Side-chain swaps in a minibinder against a Clostridioides difficile MerR regulator

The starting design was a helical minibinder of 78 residues. Its first, second and fourth helices lay against a largely helical site on a MerR family transcriptional regulator from Clostridioides difficile.

Target sequence: MEKQYFTTGEFAKLCGISKQTLIFYDKIGIFSPEYKDKNNYRYYSVYQYDTLDILQSLREIGMSLEEIKEYIQNRTPQLCVKMLKEEEKKIREKIKN

Starting design: LRLLKAMGVESLLFSKPGREEVYGQLKKAAEAKAELVAKDEEESKAVKEFIAQVDEFQKKGLGPKDYDKVLAAHIASN

This is the structural model for those sequences.
Amino acid sequence: MEKQYFTTGEFAKLCGISKQTLIFYDKIGIFSPEYKDKNNYRYYSVYQYDTLDILQSLREIGMSLEEIKEYIQNRTPQLCVKMLKEEEKKIREKIKN
Amino acid sequence: LRLLKAMGVESLLFSKPGREEVYGQLKKAAEAKAELVAKDEEESKAVKEFIAQVDEFQKKGLGPKDYDKVLAAHIASN
């Protein structure tokens, strides 16, 4: 895949969220564009799609923005396994009920 | 399921030992999800297809050089 860059509006459309949400994420430091040009226009790369998809998924399961920020900054196989074990446990508890 | 799919794509960038650990746990979580949604035919099918996809990634030995193609397919499926 060739490296592609998207404006905030283009990336929001690709990811199915609002431009305001992307701007907010950048302001609080949880998810920022790959670069900003000399006029402060934001540009996201296609490779950031997967990270945003994970971010939104973690919000859907109830993680705080602070917890998500720590995860995104420290992604390791060990942390992924830990989170998946916690998710599996939650799912199995729902089965019992 | 969205989280599991996204982590499956991300794990292509890990070293092989780490990636294999993540795949093992992904399948366990997905198997639990399949049990939870067993009565929903559409959701159950989607979860089983995901498990099959992870098995295919492991059989083919997909890794970092496959990330671009897998990411593109992931985006297209959404």
């Amino acid at each position: 895949m060739e490296k592609q860059y998207f404006t905030t509006g283009e990336f929001a459309k690709l990811c199915g969220i609002s431009k305001q949400t992307l701007i907010f994420y950048d302001k609080i430091g949880i998810f920022s564009p790959e670069y900003k040009d000399k006029n402060n226009y934001r540009y996201y790369s296609v490779y950031q799609y997967d990270t945003l998809d994970i971010l939104q998924s973690l919000r859907e399961i109830g993680m705080s923005l602070e917890e998500i920020k720590e995860y995104i900054q420290n992604r390791t196989p060990q942390l992924c396994v830990k989170m998946l074990k916690e998710e599996e446990k939650k799912i199995r508890e729902k089965i019992k009920n | 399921l969205r989280l599991l799919k996204a982590m499956g794509v991300e794990s292509l960038l890990f070293s092989k030992p780490g990636r294999e650990e993540v795949y093992g746990q992904l399948k366990k979580a997905a198997e639990a999800k399949a049990e939870l949604v067993a009565k929903d035919e559409e959701e159950s099918k989607a979860v089983k297809e995901f498990i099959a996809q992870v098995d295919e990634f492991q059989k083919k030995g997909l890794g970092p050089k496959d990330y671009d193609k897998v990411l593109a397919a992931h985006i297209a499926s959404n």

All structures and binding effects here were computed, and only experiments could confirm them. Each mutant was compared with the reference, the best design so far. Swapped residues belong to the binder, and the partners they touch belong to the target.

The first mutant changed tyrosine 67 to valine and isoleucine 75 to alanine, at residues that had rested on Tyr47 and Tyr49, respectively. In silico, affinity fell sharply. No reliable binding pose emerged, perhaps because the smaller side chains left those rings uncovered.

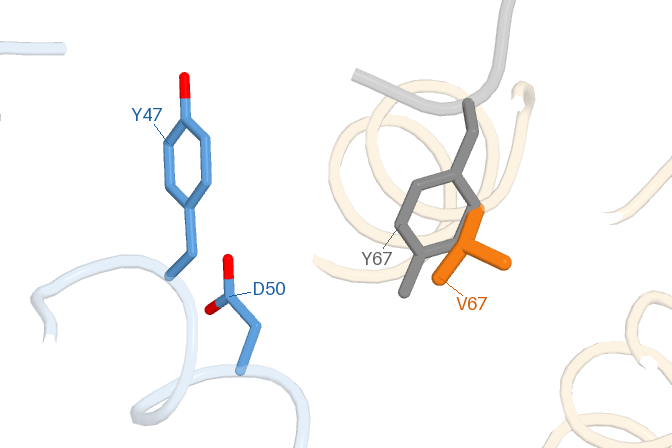
Tyrosine 67 to valine near target Tyr47 and Asp50, with the old side chain gray, the new orange and target residues blue. Here and below, any dashes link polar atoms that lie close in one sampled model; a bond that most other predictions lack is treated as absent in the text.

Valine 9 to alanine came with histidine 74 to arginine. The valine had touched Asp50, while the histidine met Tyr49 and hydrogen-bonded to Asp53. Predicted binding did not move appreciably. Arg74 formed salt bridges with both aspartates, possibly offsetting lost packing.

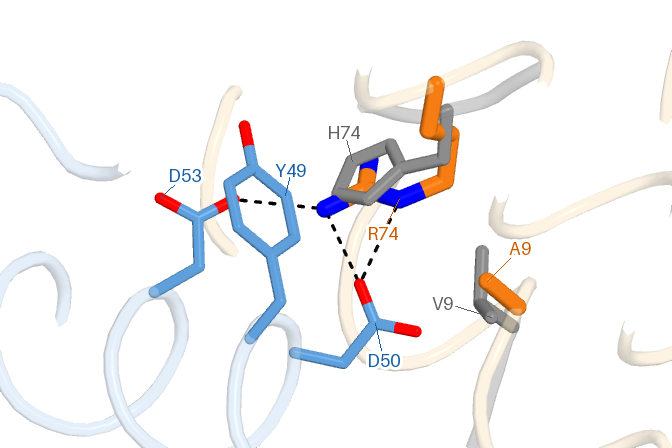
Histidine 74 to arginine and valine 9 to alanine, with target Tyr49, Asp50 and Asp53.

Next came glutamate 10 to aspartate and leucine 26 to threonine. The glutamate had bonded to Tyr71 and Arg75 beside the like-charged Asp50, and the leucine had touched Leu84. This mutant was expected to bind about as avidly as the reference. Asp10 lost the Tyr71 bond but kept the Arg75 salt bridge, which may have sufficed; Thr26 only grazed Leu84.

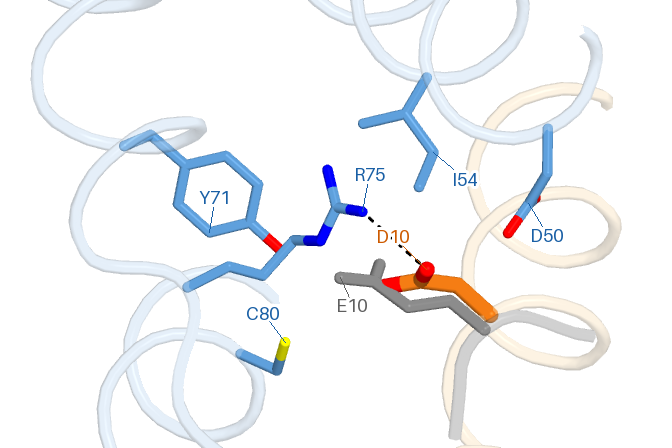
Glutamate 10 to aspartate among target Asp50, Tyr71 and Arg75.

Alanine 6 to glycine, at a contact with Asp53 and Ile54, accompanied histidine 74 to phenylalanine, beside Tyr49 and Asp53. The pair made for an essentially unchanged binder in the predictions. Gly6 made little contact, while Phe74 lay against both of the histidine's partners, suggesting that its hydrogen bond was dispensable.

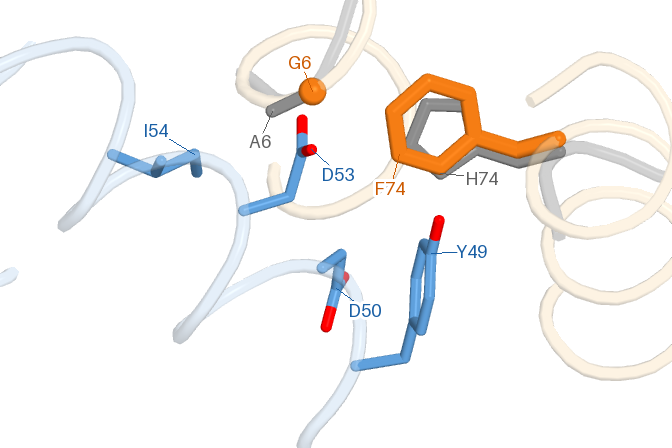
Histidine 74 to phenylalanine and alanine 6 to glycine, with target Tyr49, Asp53 and Ile54.

Arginine 2 to tryptophan was paired with asparagine 78 to glycine. The arginine had formed salt bridges with Asp53 and Glu60, and the asparagine a hydrogen bond with Tyr49. By the model's reckoning, this was a much weaker binder. Trp2 hydrogen-bonded to Asp53 and Gly78 had no lasting partner, so lost charge pairing was one plausible cause.

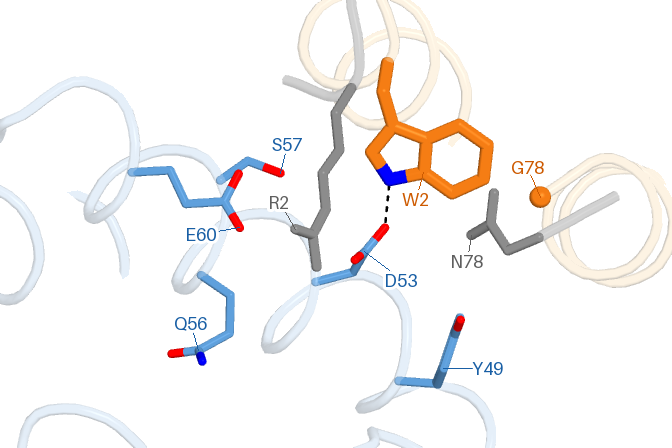
Arginine 2 to tryptophan and asparagine 78 to glycine, with target Tyr49, Asp53 and Glu60.

Lysine 33 to isoleucine, where the lysine had brushed Ile91, joined histidine 74 to arginine, beside Tyr49 and Asp53. Computed affinity dropped steeply, and the pose became uncertain. Arg74 had been tolerated earlier, casting suspicion on Ile33, though the lysine's faint contact offered no explanation.

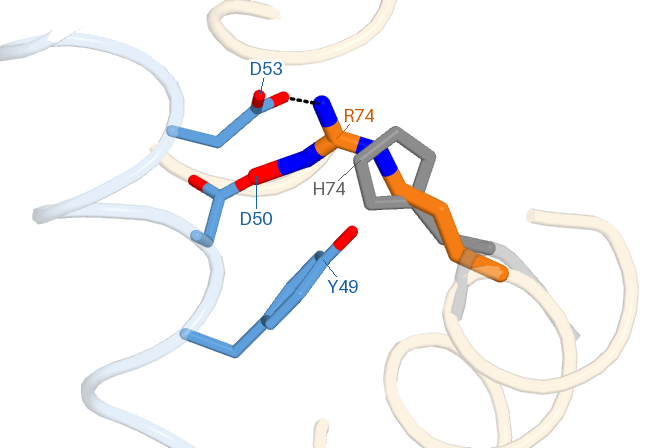
Histidine 74 to arginine near target Tyr49, Asp50 and Asp53.

Aspartate 68 to glutamate and leucine 71 to aspartate altered two residues lying on Tyr47, the former also hydrogen-bonded to it. The swaps severely impaired predicted binding, leaving no dependable pose. A carboxylate replacing leucine probably suited neither that ring nor the nearby Asp50.

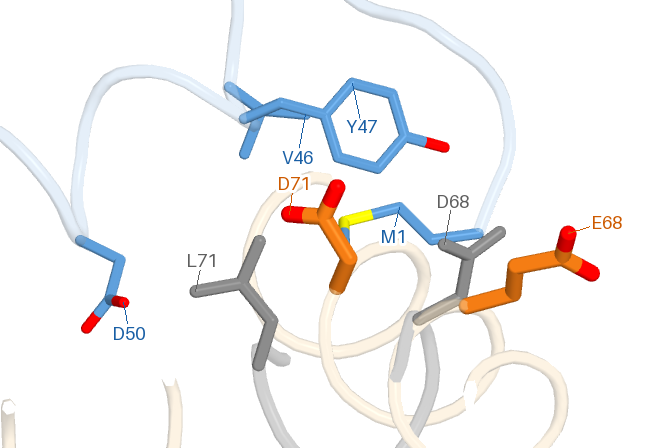
Leucine 71 to aspartate and aspartate 68 to glutamate, overlaid on the reference pose near target Tyr47 and Asp50.

Valine 9 to leucine and lysine 33 to arginine changed residues touching Asp50 and, faintly, Ile91. The mutant was predicted to bind about as avidly as the reference. Both contacts persisted, as might be expected of conservative swaps.

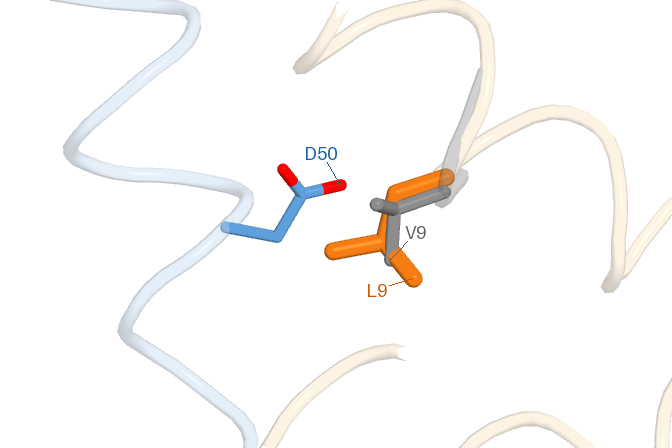
Valine 9 to leucine beside target Asp50.

Leucine 26 to aspartate and leucine 71 to tyrosine replaced side chains resting on Leu84 and Tyr47. Together they made for a far worse binder in the model, with no settled pose. Charge against the nonpolar Leu84, or a bulky ring against Tyr47, could have been responsible.

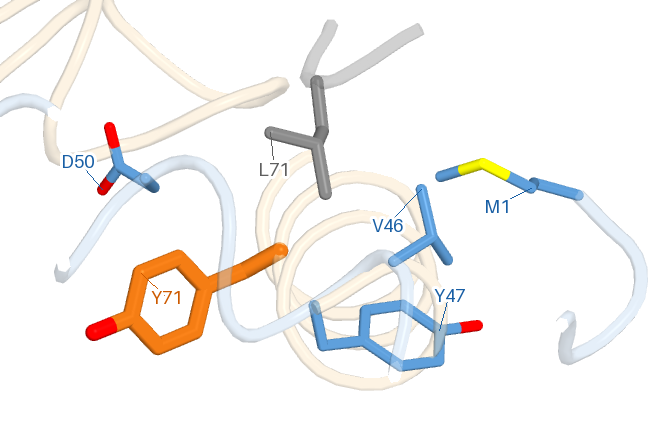
Leucine 71 to tyrosine, overlaid on the reference pose near target Val46, Tyr47 and Asp50.

Methionine 7 to phenylalanine came with glutamate 10 to glutamine. The methionine had nestled against Tyr71, Met83 and Leu84; the glutamate had bonded to Tyr71 and Arg75 near Asp50. By the model's reckoning, the mutant bound more strongly, and it became the reference. Phe7 additionally reached Ile54, while Gln10 hydrogen-bonded to Tyr71 and Arg75 without placing negative charge beside Asp50. Fuller packing, reduced repulsion or both may have helped.

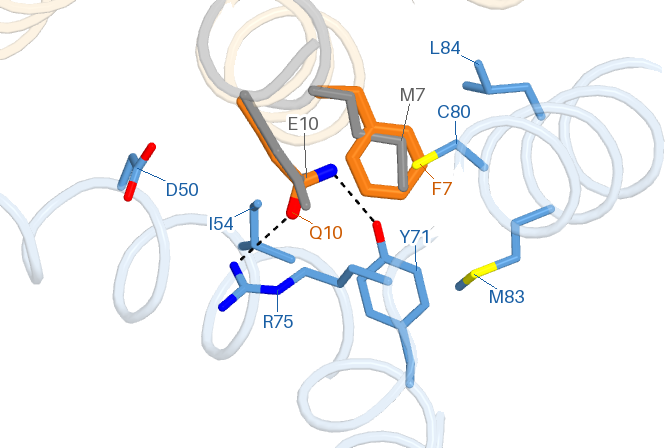
Glutamate 10 to glutamine and methionine 7 to phenylalanine, with target Asp50, Ile54, Tyr71, Arg75 and Leu84.

Glutamine 10 to arginine, at the bonds to Tyr71 and Arg75, accompanied alanine 72 to lysine, beside Met1. In silico, affinity stayed about level. Lys72 bonded to the Met1 backbone. Arg10 paired with Asp50 but approached Arg75, apparently trading attraction against repulsion.

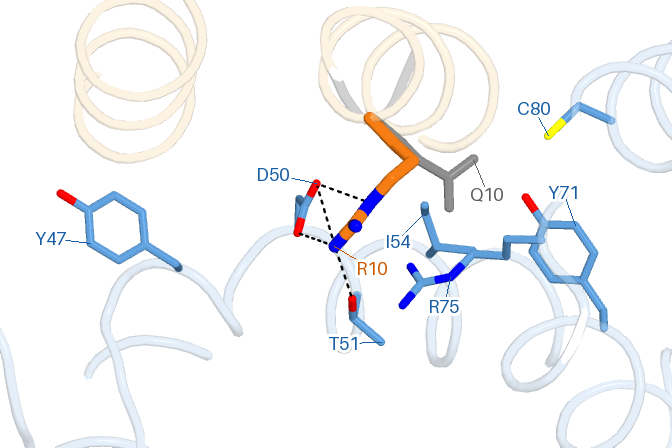
Glutamine 10 to arginine among target Asp50, Thr51 and Arg75.

Leucine 71 to arginine and alanine 72 to tryptophan enlarged residues touching Tyr47 and Met1. Modelled binding was badly impaired. Arg71 lay against Tyr47 and Asp50, Trp72 met Val46, and the binder's His74 left Tyr49. The added bulk may have disturbed the fourth helix's seating.

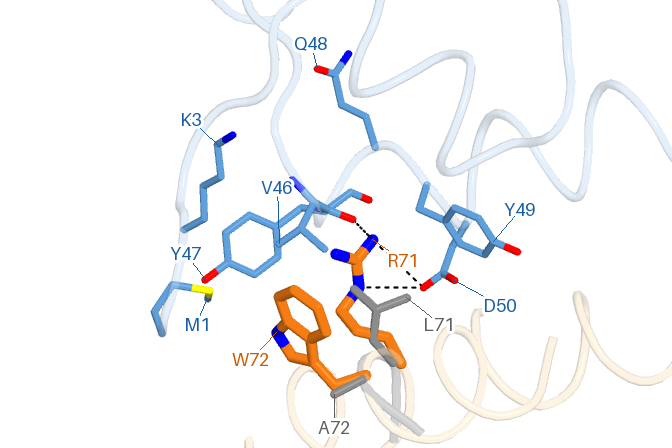
Leucine 71 to arginine and alanine 72 to tryptophan, with target Met1, Val46, Tyr47 and Asp50.

Leucine 4 to asparagine came with phenylalanine 14 to aspartate. The leucine had skimmed Leu84, while the ring covered Arg75, Thr76, Pro77 and Cys80. The mutant was expected to bind far less avidly, and no credible pose was found. A small, charged side chain probably could not replace that broad cover.

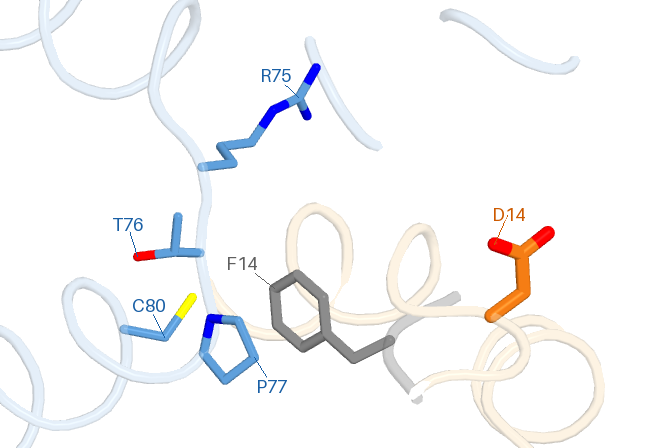
Phenylalanine 14 to aspartate, overlaid on the reference pose near target Arg75, Thr76, Pro77 and Cys80.

Phenylalanine 14 to glutamine, on the same patch, joined alanine 32 to asparagine, against Ile91 and Arg92. These made for a much poorer predicted binder, again without a trustworthy pose. A neutral polar residue seemed no substitute for the ring either, although Asn32 might also have crowded its neighbours.

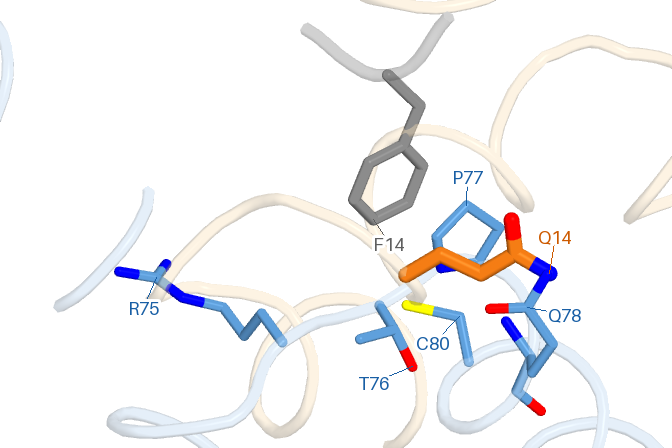
Phenylalanine 14 to glutamine, overlaid on the reference pose near target Arg75, Thr76, Pro77 and Cys80.

Alanine 29 to valine was combined with histidine 74 to arginine. The alanine had scarcely reached Leu84, Glu88 and Ile91, and the histidine had met Tyr49 and Asp53. The model judged this a stronger binder, and it became the reference. Val29 settled against Leu84 and Glu88, and Arg74 formed a salt bridge with Asp53. Earlier Arg74 mutants had brought no gain, so the valine may have mattered, but it was never tested alone.

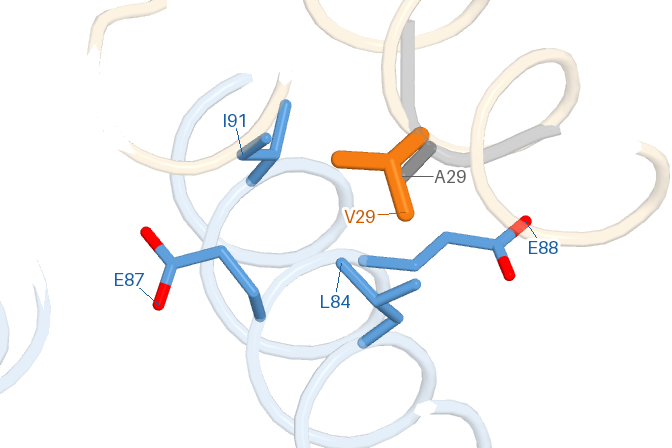
Alanine 29 to valine beside target Leu84, Glu88 and Ile91.

Arginine 2 to leucine and isoleucine 75 to glutamine replaced the partner of Asp53 and Glu60 and a residue resting on Leu14 and Tyr49. Computed affinity fell sharply. Both new residues barely reached the target and first-helix contacts thinned, suggesting that the interface had loosened.

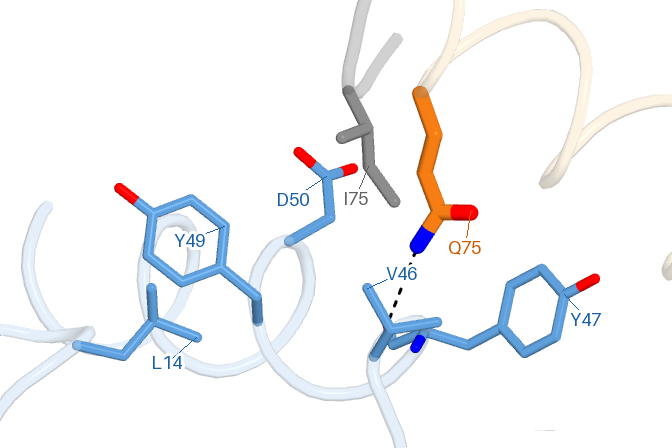
Isoleucine 75 to glutamine near target Leu14, Tyr49 and Asp50.

Glycine 24 to aspartate, at a position with no regular partner, accompanied lysine 33 to arginine, at the fringe of Ile91. Predicted binding hardly moved. Neither residue gained a contact, which probably explained the indifference.

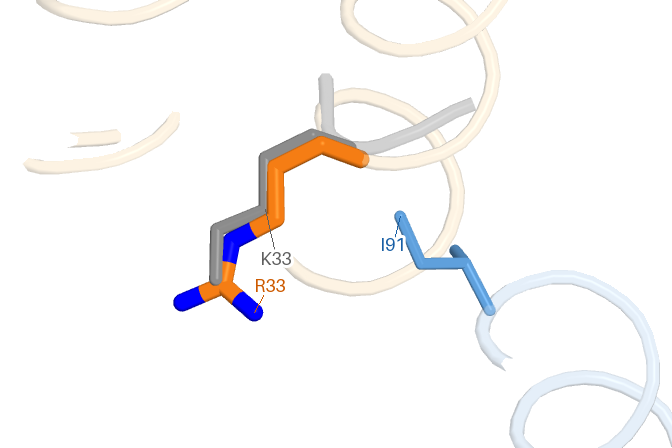
Lysine 33 to arginine near target Ile91.

Arginine 2 to asparagine and isoleucine 75 to glutamate revisited the contacts with Asp53 and Glu60 and with Leu14 and Tyr49. This mutant was expected to bind much less avidly than the reference. Asn2 found no stable partner, and Glu75 kept only Tyr49. Lost salt bridges and added negative charge near an acidic surface were both plausible causes.

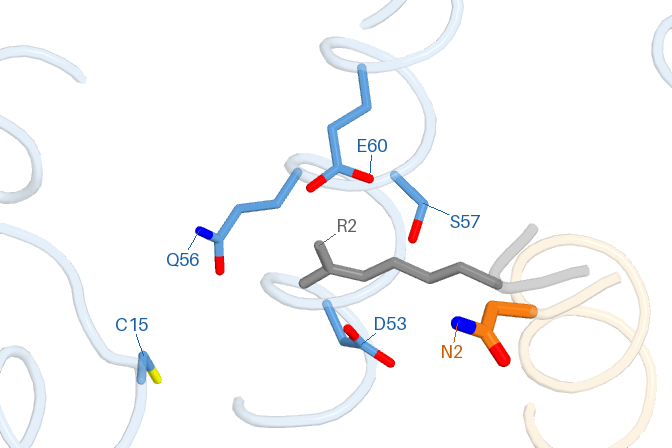
Arginine 2 to asparagine near target Asp53, Ser57 and Glu60.

Phenylalanine 7 to methionine came with glutamate 35 to arginine. The ring had sat among Ile54, Tyr71, Cys80, Met83 and Leu84, and the glutamate had paired with Arg92. The result was a far worse binder in the predictions. Met7 lost Ile54 and Cys80, while Arg35 faced Arg92, so poorer filling and repulsion may both have contributed.

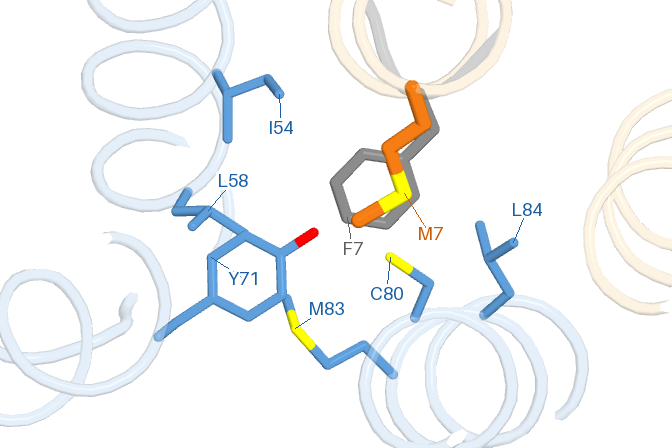
Phenylalanine 7 to methionine among target Ile54, Tyr71, Cys80, Met83 and Leu84.

The best design overall carried methionine 7 to phenylalanine, glutamate 10 to glutamine, alanine 29 to valine and histidine 74 to arginine. It was predicted to bind better than the starting design, with a confidently modelled interface.

Final design: LRLLKAFGVQSLLFSKPGREEVYGQLKKVAEAKAELVAKDEEESKAVKEFIAQVDEFQKKGLGPKDYDKVLAARIASN

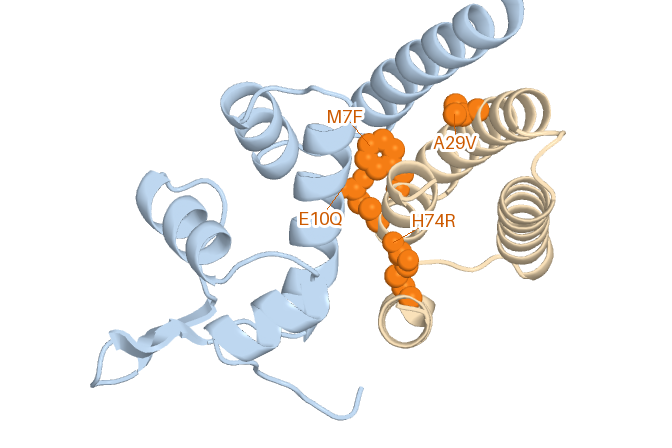
The final complex, with the target pale blue, the binder pale orange and side chains differing from the start as orange spheres.

Because swaps came in pairs, preferences at single positions remained inferences. The predictions favored nonpolar packing: binder Phe7 among target Ile54, Tyr71 and Leu84, Phe14 over target Pro77 and Cys80, Val29 against target Leu84, and Leu71 and Ile75 on target Tyr47 and Tyr49. They also favored complementary polar partners: binder Arg2 for target Asp53 and Glu60, Glu35 for target Arg92, and neutral Gln10 for target Tyr71 and Arg75. Binder positions 9, 10 and 74 accepted several side chains. The changes to avoid were those seen in the large predicted losses, chiefly removing Arg2, putting polar residues at binder positions 14, 71 or 75, and placing a like charge against target Arg92.